Redesigning an antibody Fv against a YbbR-like domain

A phenylalanine, set in a loop beside strands rich in polar side chains, was the landmark of the site studied here. The target was a YbbR-like domain-containing protein from a Deltaproteobacteria bacterium, possibly just one domain of it, and the binder was an antibody Fv. Every structure and binding outcome was computed, and none was measured.

Target sequence: MEVVVTFEEEQITRQFEQVEVRAKDFKGAYTVSPQSVAIRLSGPKSMVEKLRLTLENVYLNLKGMSAGEHSVALLFNLPPEVKVLEQKPQRFRVRITKPSE

Starting Fv: VH: EVQLVESGGGLVQPGGSLRLSCAASGFTFSNGGMHWVRQAPGKGLEWVASIYPRIGKTSYADSVKGRFTISADTSKNTAYLQMNSLRAEDTAVYYCARTPEYVGELSEGDDYFPYWGQGTLVTVSS VL: DIQMTQSPSSLSASVGDRVTITCRASQSILDVLAWYQQKPGKAPKLLIYSASSLQSGVPSRFSGSRSGTDFTLTISSLQPEDFATYYCQQYEDLFTFGQGTKVEIK

Predicted structure:
Amino acid sequence: MEVVVTFEEEQITRQFEQVEVRAKDFKGAYTVSPQSVAIRLSGPKSMVEKLRLTLENVYLNLKGMSAGEHSVALLFNLPPEVKVLEQKPQRFRVRITKPSE
Amino acid sequence: EVQLVESGGGLVQPGGSLRLSCAASGFTFSNGGMHWVRQAPGKGLEWVASIYPRIGKTSYADSVKGRFTISADTSKNTAYLQMNSLRAEDTAVYYCARTPEYVGELSEGDDYFPYWGQGTLVTVSS
Amino acid sequence: DIQMTQSPSSLSASVGDRVTITCRASQSILDVLAWYQQKPGKAPKLLIYSASSLQSGVPSRFSGSRSGTDFTLTISSLQPEDFATYYCQQYEDLFTFGQGTKVEIK
């Protein structure tokens, strides 16, 4: 009989107060309000301690949206071990002045 | 076919605890949000808690924050609501509700609820 | 905190009537609003999402519209099966339901 003992890495929590909110891969013209989001994350210390949130991690998808005003949800691309504990605000007001494509 | 089946309701004394379950089928569990919405007898609907299993994001109504914990087990396609420090005002039918399945790379959306279970009754008697 | 104020609280109408239910948001939510129907003893049923989009399987006599922060659910020709309570719900910032509008058939 084999006994497997697994040790979980220390879990830490980090608060990011003003993460810039931008559209990813959008060639049109737009504005967003608010321009930042507050995010609380948790996960393994090795993943979260020095984590930087960039456009690759936190973004908006405006593909296919017409000119005008929209309420748009935030998208995340994070390792599955990293969890989003809190997000404020939940949605972003986007005004598209020049649609893409 | 999408199905949501709540369980775990019952009678409990004030200050007690209860754990609700919502077993889900008919969709990719991680591709949407799971929510608890309650309705006190003769009253309207009140959102309680949400989890988005793909990113682990949780949210709570102020009335339950610190007392209730929502969680999910993706291997069992089940969401849970752990209710602690129960009060008489928590007496309600608790519905499990589900957002639409995500299209594309969406990992979180604060969506509407096309899918509902039939509810489970929680009675907190003084 | 976004508050949703429904009016009227209740109404009585005859089969065939045009019924209008209003929901007002305490701040701008654009079109991020849903409407639900609930019959006694049953779970809510989604009717409208994004203020005006009809959910699949919902009869075309139901429609939704927005003017600023005022949202309207309209039943163009009331049917006996439309006896229910109706709720609006914002999903712009977390979730808030209106207090409900009970529709009774005369």
């Amino acid at each position: 009989m084999e006994v497997v003992v697994t040790f979980e890495e220390e879990q830490i929590t980090r608060q990011f107060e003003q993460v810039e909110v931008r559209a990813k891969d959008f060639k049109g013209a737009y504005t967003v309000s608010p321009q930042s989001v507050a995010i609380r994350l948790s996960g393994p210390k090795s993943m979260v301690e020095k984590l930087r949130l960039t456009l690759e991690n936190v973004y908006l998808n405006l593909k296919g949206m017409s000119a005008g005003e929209h309420s748009v949800a935030l998208l995340f691309n994070l390792p599955p071990e990293v969890k989003v504990l809190e997000q404020k605000p939940q949605r972003f007001r986007v005004r598209i002045t020049k649609p893409s494509e | 076919e999408v199905q949501l089946v709540e369980s775990g309701g019952g009678l409990v004394q004030p200050g007690g605890s209860l754990r609700l379950s919502c077993a889900a089928s008919g969709f990719t569990f991680s591709n949407g949000g799971m929510h608890w919405v309650r309705q006190a007898p003769g009253k309207g609907l009140e959102w309680v808690a949400s989890i988005y299993p793909r990113i682990g994001k949780t949210s709570y109504a102020d009335s339950v924050k610190g007392r209730f914990t929502i969680s999910a087990d993706t291997s069992k396609n089940t969401a849970y609501l752990q209710m602690n420090s129960l009060r008489a005002e928590d007496t309600a039918v608790y519905y499990c509700a589900r957002t639409p399945e995500y299209v594309g790379e969406l990992s979180e959306g604060d969506d509407y609820f096309p899918y509902w279970g039939q509810g489970t009754l929680v009675t907190v008697s003084s | 905190d976004i508050q949703m104020t429904q009016s009227p609280s209740s109404l009585s109408a005859s089969v065939g009537d045009r019924v209008t239910i209003t929901c007002r948001a305490s701040q701008s939510i654009l079109d991020v609003l849903a409407w639900y129907q609930q019959k006694p003893g049953k779970a809510p049923k989604l009717l409208i999402y994004s203020a005006s989009s009809l959910q699949s399987g919902v009869p075309s006599r139901f429609s939704g519209s927005r003017s600023g922060t005022d949202f309207t659910l309209t039943i163009s020709s009331l049917q006996p099966e439309d006896f229910a309570t109706y709720y609006c719900q914002q999903y712009e910032d977390l979730f808030t339901f209106g207090q409900g509008t009970k529709v009774e058939i005369k």

The prefixes H: and L: mark the binder's heavy and light chains, and target residues have no prefix. Numbering runs sequentially along each chain and follows no antibody scheme.

In the starting model, CDR-H2 met F76 and the strand carrying V84 and Q87, while CDR-H3 reached L75. The light chain covered E69 through S71, along with Q90, R91 and R93. This design served as the current lead, the parent of each variant until one surpassed it.

The first variant combined H:G109Q in CDR-H3 with L:L94I in CDR-L3. The glycine had grazed A73, and the leucine had rested against Q90. In the prediction, this mutant looked like a step backward. It could not be placed reliably on the target. Glutamine may have crowded a tight spot, or isoleucine's branch near the backbone may have fitted poorly, but the two effects could not be separated.

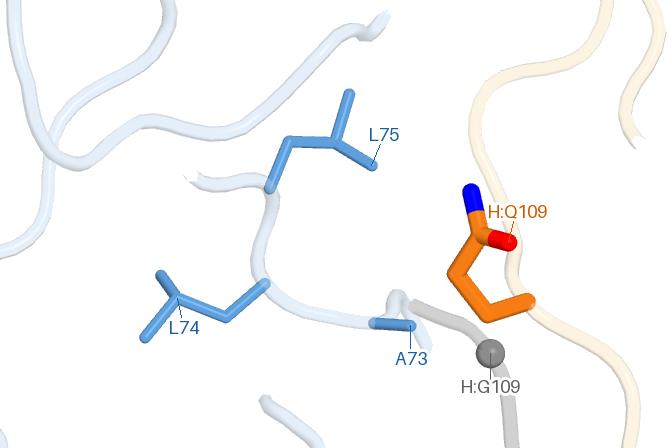
H:G109Q beside target A73, L74 and L75, with the old side chain gray, the new one orange and target residues blue. The close-ups each come from a single predicted structure, whose polar contacts are dashed; the description keeps to bonds found in a majority of the models.

The mutation L:I29D changed a CDR-L1 residue that only brushed R93. Following it, predicted binding was greatly reduced, and the model found no dependable binding arrangement. An acid near an arginine might seem attractive, but this position commonly points inward and supports the loop. A charge there probably disturbed that support.

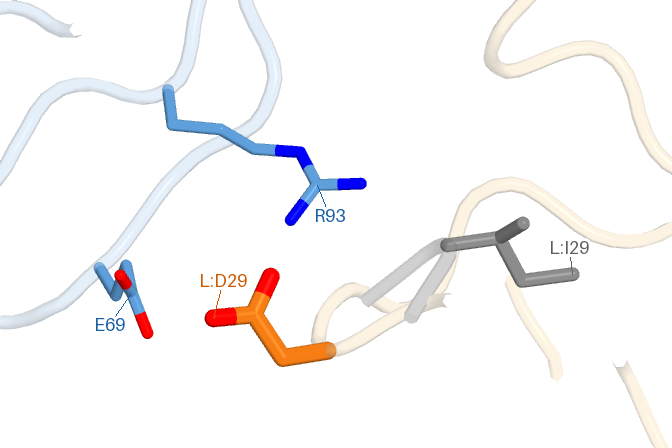
L:I29D laid onto the earlier design's pose, near target E69 and R93.

Next, L:S28Y was paired with L:I29Q. The serine had hydrogen bonded to R93, with the backbone also taking part, and the isoleucine had lain at the edge of the same arginine. The computed binding call was a large loss, with the complex left uncertain. Tyrosine may have been too bulky to keep the serine's bonding, and glutamine again made L:29 polar. Either could have been responsible.

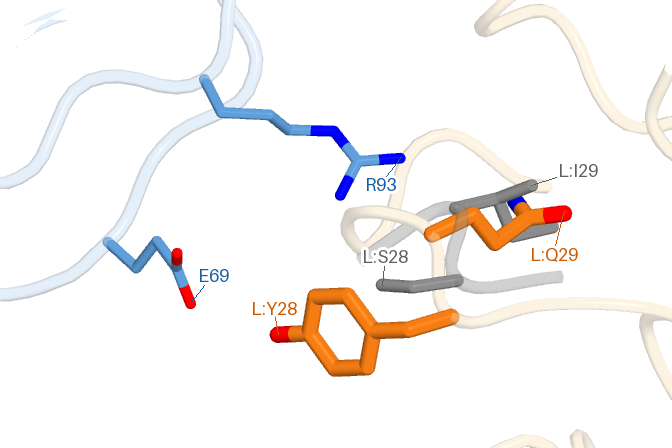
L:S28Y and L:I29Q overlaid on the earlier design's pose, with target E69 and R93.

In CDR-H2, H:P53Y replaced a proline that had only slight contact with K83. The modelled mutant looked like a setback, and its position on the target was unresolved. Proline restricts the backbone, so exchanging it for a large aromatic residue may have reshaped the loop that met V84.

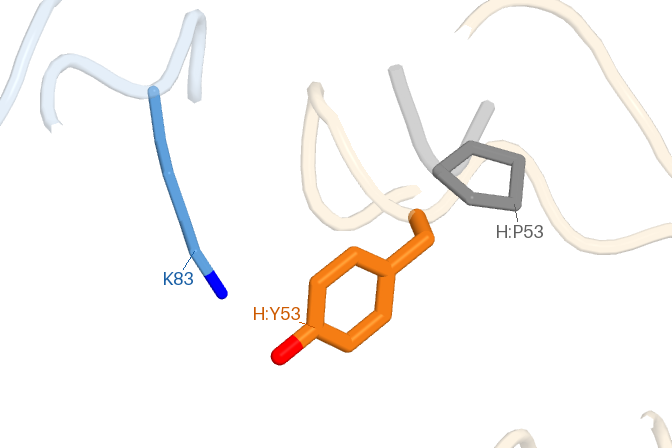
H:P53Y next to target K83.

Another variant joined H:I55D to L:L30R. The isoleucine had packed against F76 and V84 and made a backbone hydrogen bond with V84, while the leucine had lain across E69, H70, S71 and R93. Following these mutations, expected binding fell sharply, and no trustworthy complex emerged. Aspartate is a poor partner for a nonpolar patch, and arginine could have been repelled by R93 despite the nearby E69. Their individual costs remained unknown.

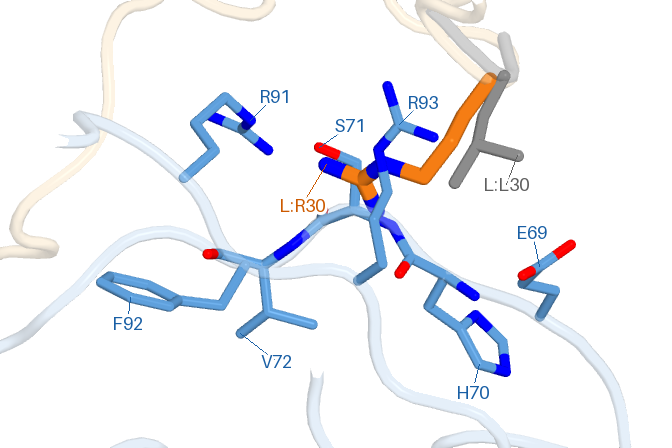
L:L30R on the earlier design's pose, among target residues including E69, H70, S71 and R93.

The mutation H:G56N added a side chain to CDR-H2 where glycine had skimmed K83 and V84. The predicted binding call was a gain, and this variant became the current lead. The asparagine packed against K83. Backbone hydrogen bonding with V84 passed from H:I55 and H:K57 to H:N56 and H:T58, and H:I55 stopped packing on that valine. The loop had apparently shifted its register along the target strand, perhaps helped by asparagine's ability to adopt glycine-like turn conformations while offering more contact surface.

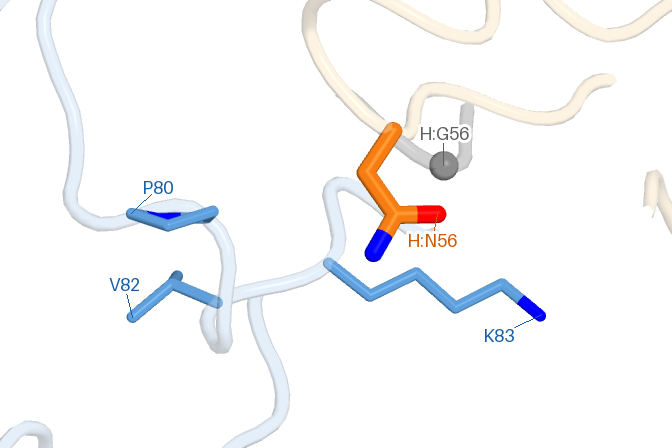
H:G56N with target P80, V82 and K83.

On this background, H:I55Y was tried with H:L106G. The isoleucine still lay against F76, whereas the CDR-H3 leucine now scarcely reached L75. The double mutant looked like an improvement in the model and became the current lead, retaining H:G56N. Tyrosine kept the contact with F76, and glycine lightly touched N61 and K63. An aromatic partner may have suited F76, and glycine may have let CDR-H3 settle more comfortably, but neither mutation could be credited alone.

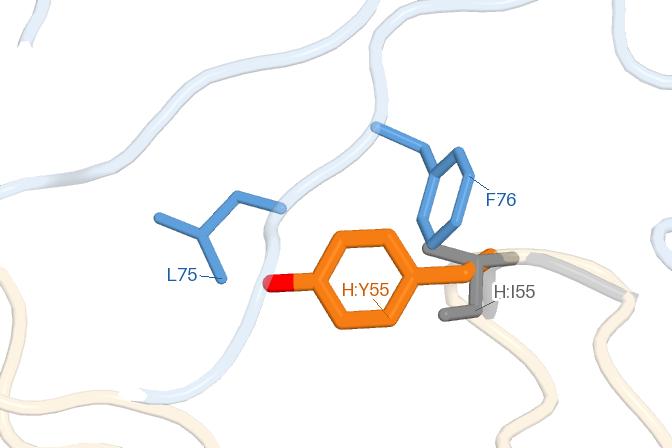
H:I55Y beside target L75 and F76.

The mutation H:G106Y then revisited that glycine at the fringe of N61 and K63. Following it, computed binding was reduced. The tyrosine packed against L75, but H:E108 lost its own contact with that leucine, and framework residue H:K65 gained a salt bridge to E86. The ring seemed to have displaced a useful neighbor, showing that new contacts need not add up to a better interface.

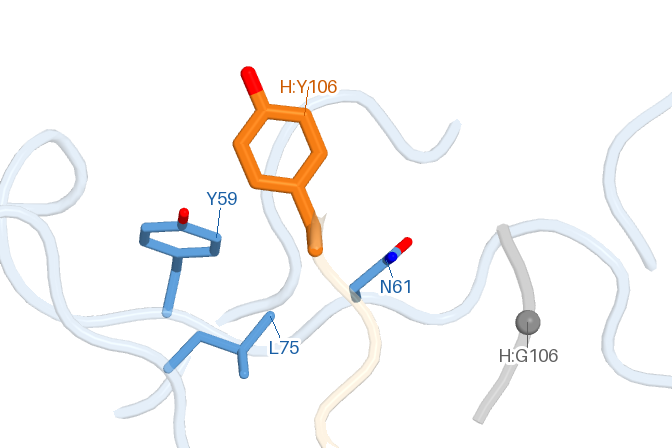
H:G106Y near target Y59, N61 and L75, with the old binder laid onto the new pose.

The following variant carried H:Y55K and L:D93N. The tyrosine had leaned on F76, and the CDR-L3 aspartate had made marginal contact with Q90. The predicted call was a severe loss, with no reliable placement of the Fv. As with the earlier aspartate at H:55, a charged residue faced F76, a plausible source of trouble. In both cases, however, a second mutation clouded the interpretation.

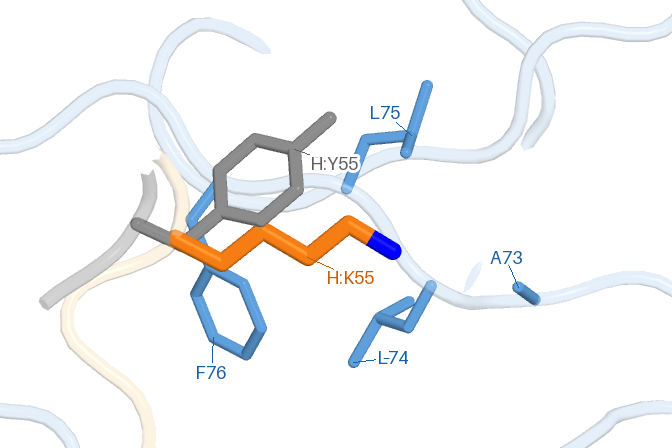
H:Y55K superposed on the earlier design's pose, beside target A73, L74, L75 and F76.

The mutation H:S107L was then combined with L:L94Y. In the current lead, the serine had no consistent target contact and the leucine rested on Q90. This mutant looked like a step down in predicted binding. The new leucine found no stable partner either, while the tyrosine maintained the Q90 contact. H:E108 gained a hydrogen bond to N61, but H:D111 lost its salt bridge with R91. That loss may have mattered more, although which mutation caused it was unclear.

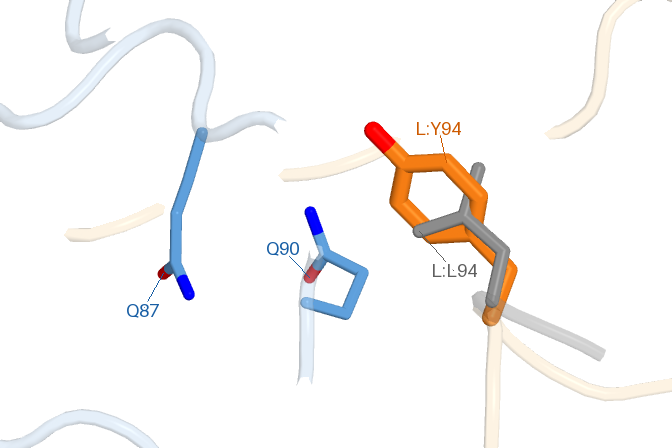
L:L94Y alongside target Q87 and Q90.

The single mutation L:D93G removed the aspartate side chain that grazed Q90. Following it, modelled binding weakened. Glycine touched Q90 just as lightly, but the salt bridge between H:D111 and R91 again disappeared. The aspartate may have helped indirectly, by keeping CDR-L3 in a shape that positioned the neighboring heavy-chain loop.

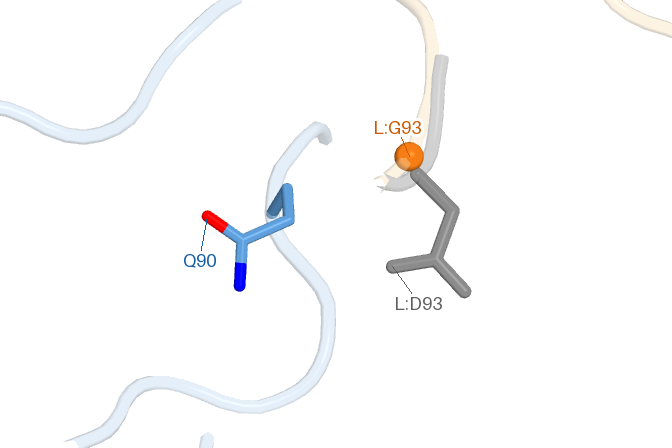
L:D93G near target Q90.

Also in CDR-L3, L:Y91H exchanged a tyrosine that only just reached R91. The computed binding call was essentially no change, and the current lead was kept. Histidine made similarly faint contact, suggesting that either ring could serve at this position.

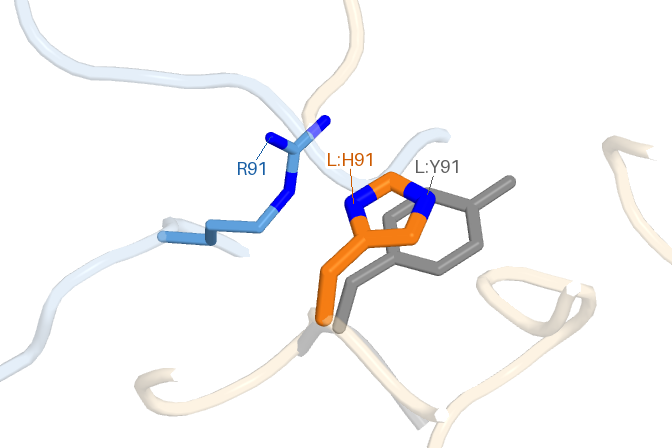
L:Y91H next to target R91.

A further variant paired H:N56D with L:E92T. The asparagine had packed against K83, hydrogen bonded to the backbone of P80 and paired its own backbone with V84. The glutamate had hydrogen bonded to S71, lain along R91 and formed a salt bridge with R93. In the prediction, this mutant looked like a long step backward, and its binding geometry was undetermined. Aspartate lacks the amide donor that can bond to a backbone carbonyl, while threonine lacks glutamate's reach and charge. Either change, or both, could have undermined the interface.

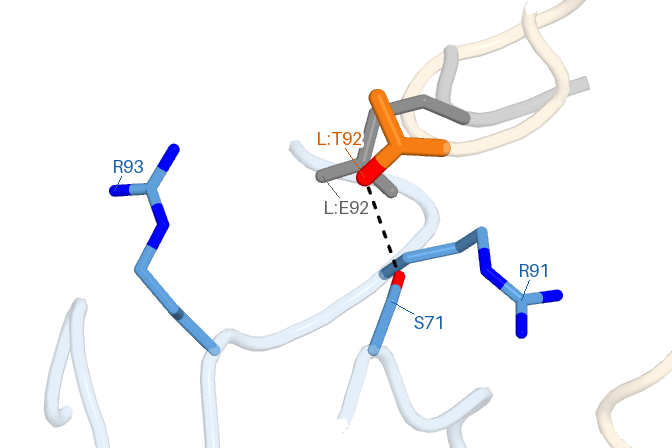
L:E92T on the earlier design's pose, with target S71, R91 and R93.

The mutation L:E92Y altered only that glutamate, the partner of S71, R91 and R93. Following it, predicted binding declined. Tyrosine merely brushed those residues and Q90. Although L:D93 gained a hydrogen bond to the backbone of Q90, L:S28 lost its backbone bond with R93 and L:L30 came away from H70. A flexible acid evidently suited this arginine-rich patch better than a bulky ring, which may also have nudged CDR-L1 aside.

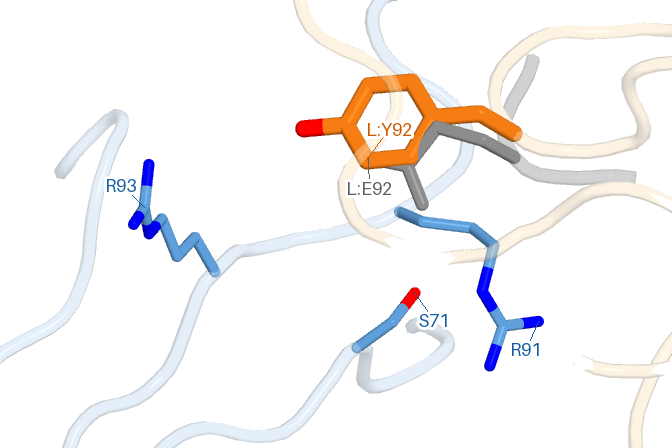
L:E92Y among target S71, R91 and R93.

Returning to CDR-L1, L:I29L replaced the isoleucine at the margin of R93 with its isomer. The expected binding call was a gain, and the variant became the current lead. Leucine touched R93 no more closely, so direct contacts did not explain the result. Given the poor predictions for both variants with a polar residue here, a nonpolar side chain probably supported the loop, and leucine may have fitted that role better.

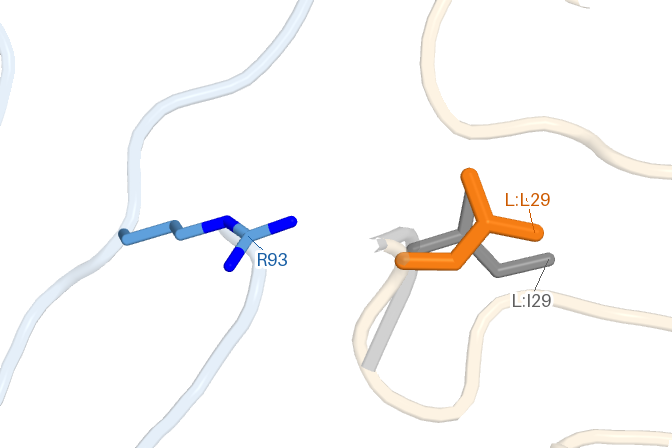
L:I29L near target R93.

This last variant was the best overall. It carried H:I55Y, H:G56N, H:L106G and L:I29L, and its confidently modelled complex was predicted to bind far better than the starting design.

Final Fv: VH: EVQLVESGGGLVQPGGSLRLSCAASGFTFSNGGMHWVRQAPGKGLEWVASIYPRYNKTSYADSVKGRFTISADTSKNTAYLQMNSLRAEDTAVYYCARTPEYVGEGSEGDDYFPYWGQGTLVTVSS VL: DIQMTQSPSSLSASVGDRVTITCRASQSLLDVLAWYQQKPGKAPKLLIYSASSLQSGVPSRFSGSRSGTDFTLTISSLQPEDFATYYCQQYEDLFTFGQGTKVEIK

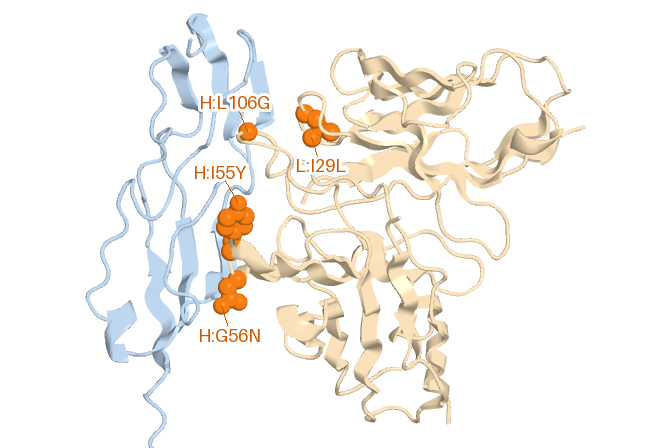
The whole final complex, with the target pale blue, the binder pale orange and side chains that differ from the start shown as orange spheres.

On the heavy-chain side, the predictions favored an uncharged, hydrophobic residue such as H:Y55 against L75 and F76. They favored asparagine at H:56, lying against K83, bonding to the backbones of P80 and V82, and joining H:T58 in backbone pairing with V84. The long polar side chain of H:K57 reached Q87 and Q90. Complementary charges completed this face in the final model, with H:E105 at K63, H:D111 at R91 and H:K65 at E86. Glycine was preferred to tyrosine at H:106, where it seemed to leave room for H:E108 against L75.

On the light-chain side, the predictions favored a small hydrogen-bonding residue at L:28 for R93, with leucine at L:29 probably supporting the loop. Nonpolar L:L30 and L:V32 covered the surface around S71, glutamate at L:92 bonded to that serine, and L:L94 rested on Q90. The models argued against polar residues at L:29, bulky rings at H:53, H:106 and L:92, and glycine at L:93. Less certainly, because the mutations came in pairs, they also argued against charge at H:55 or L:30.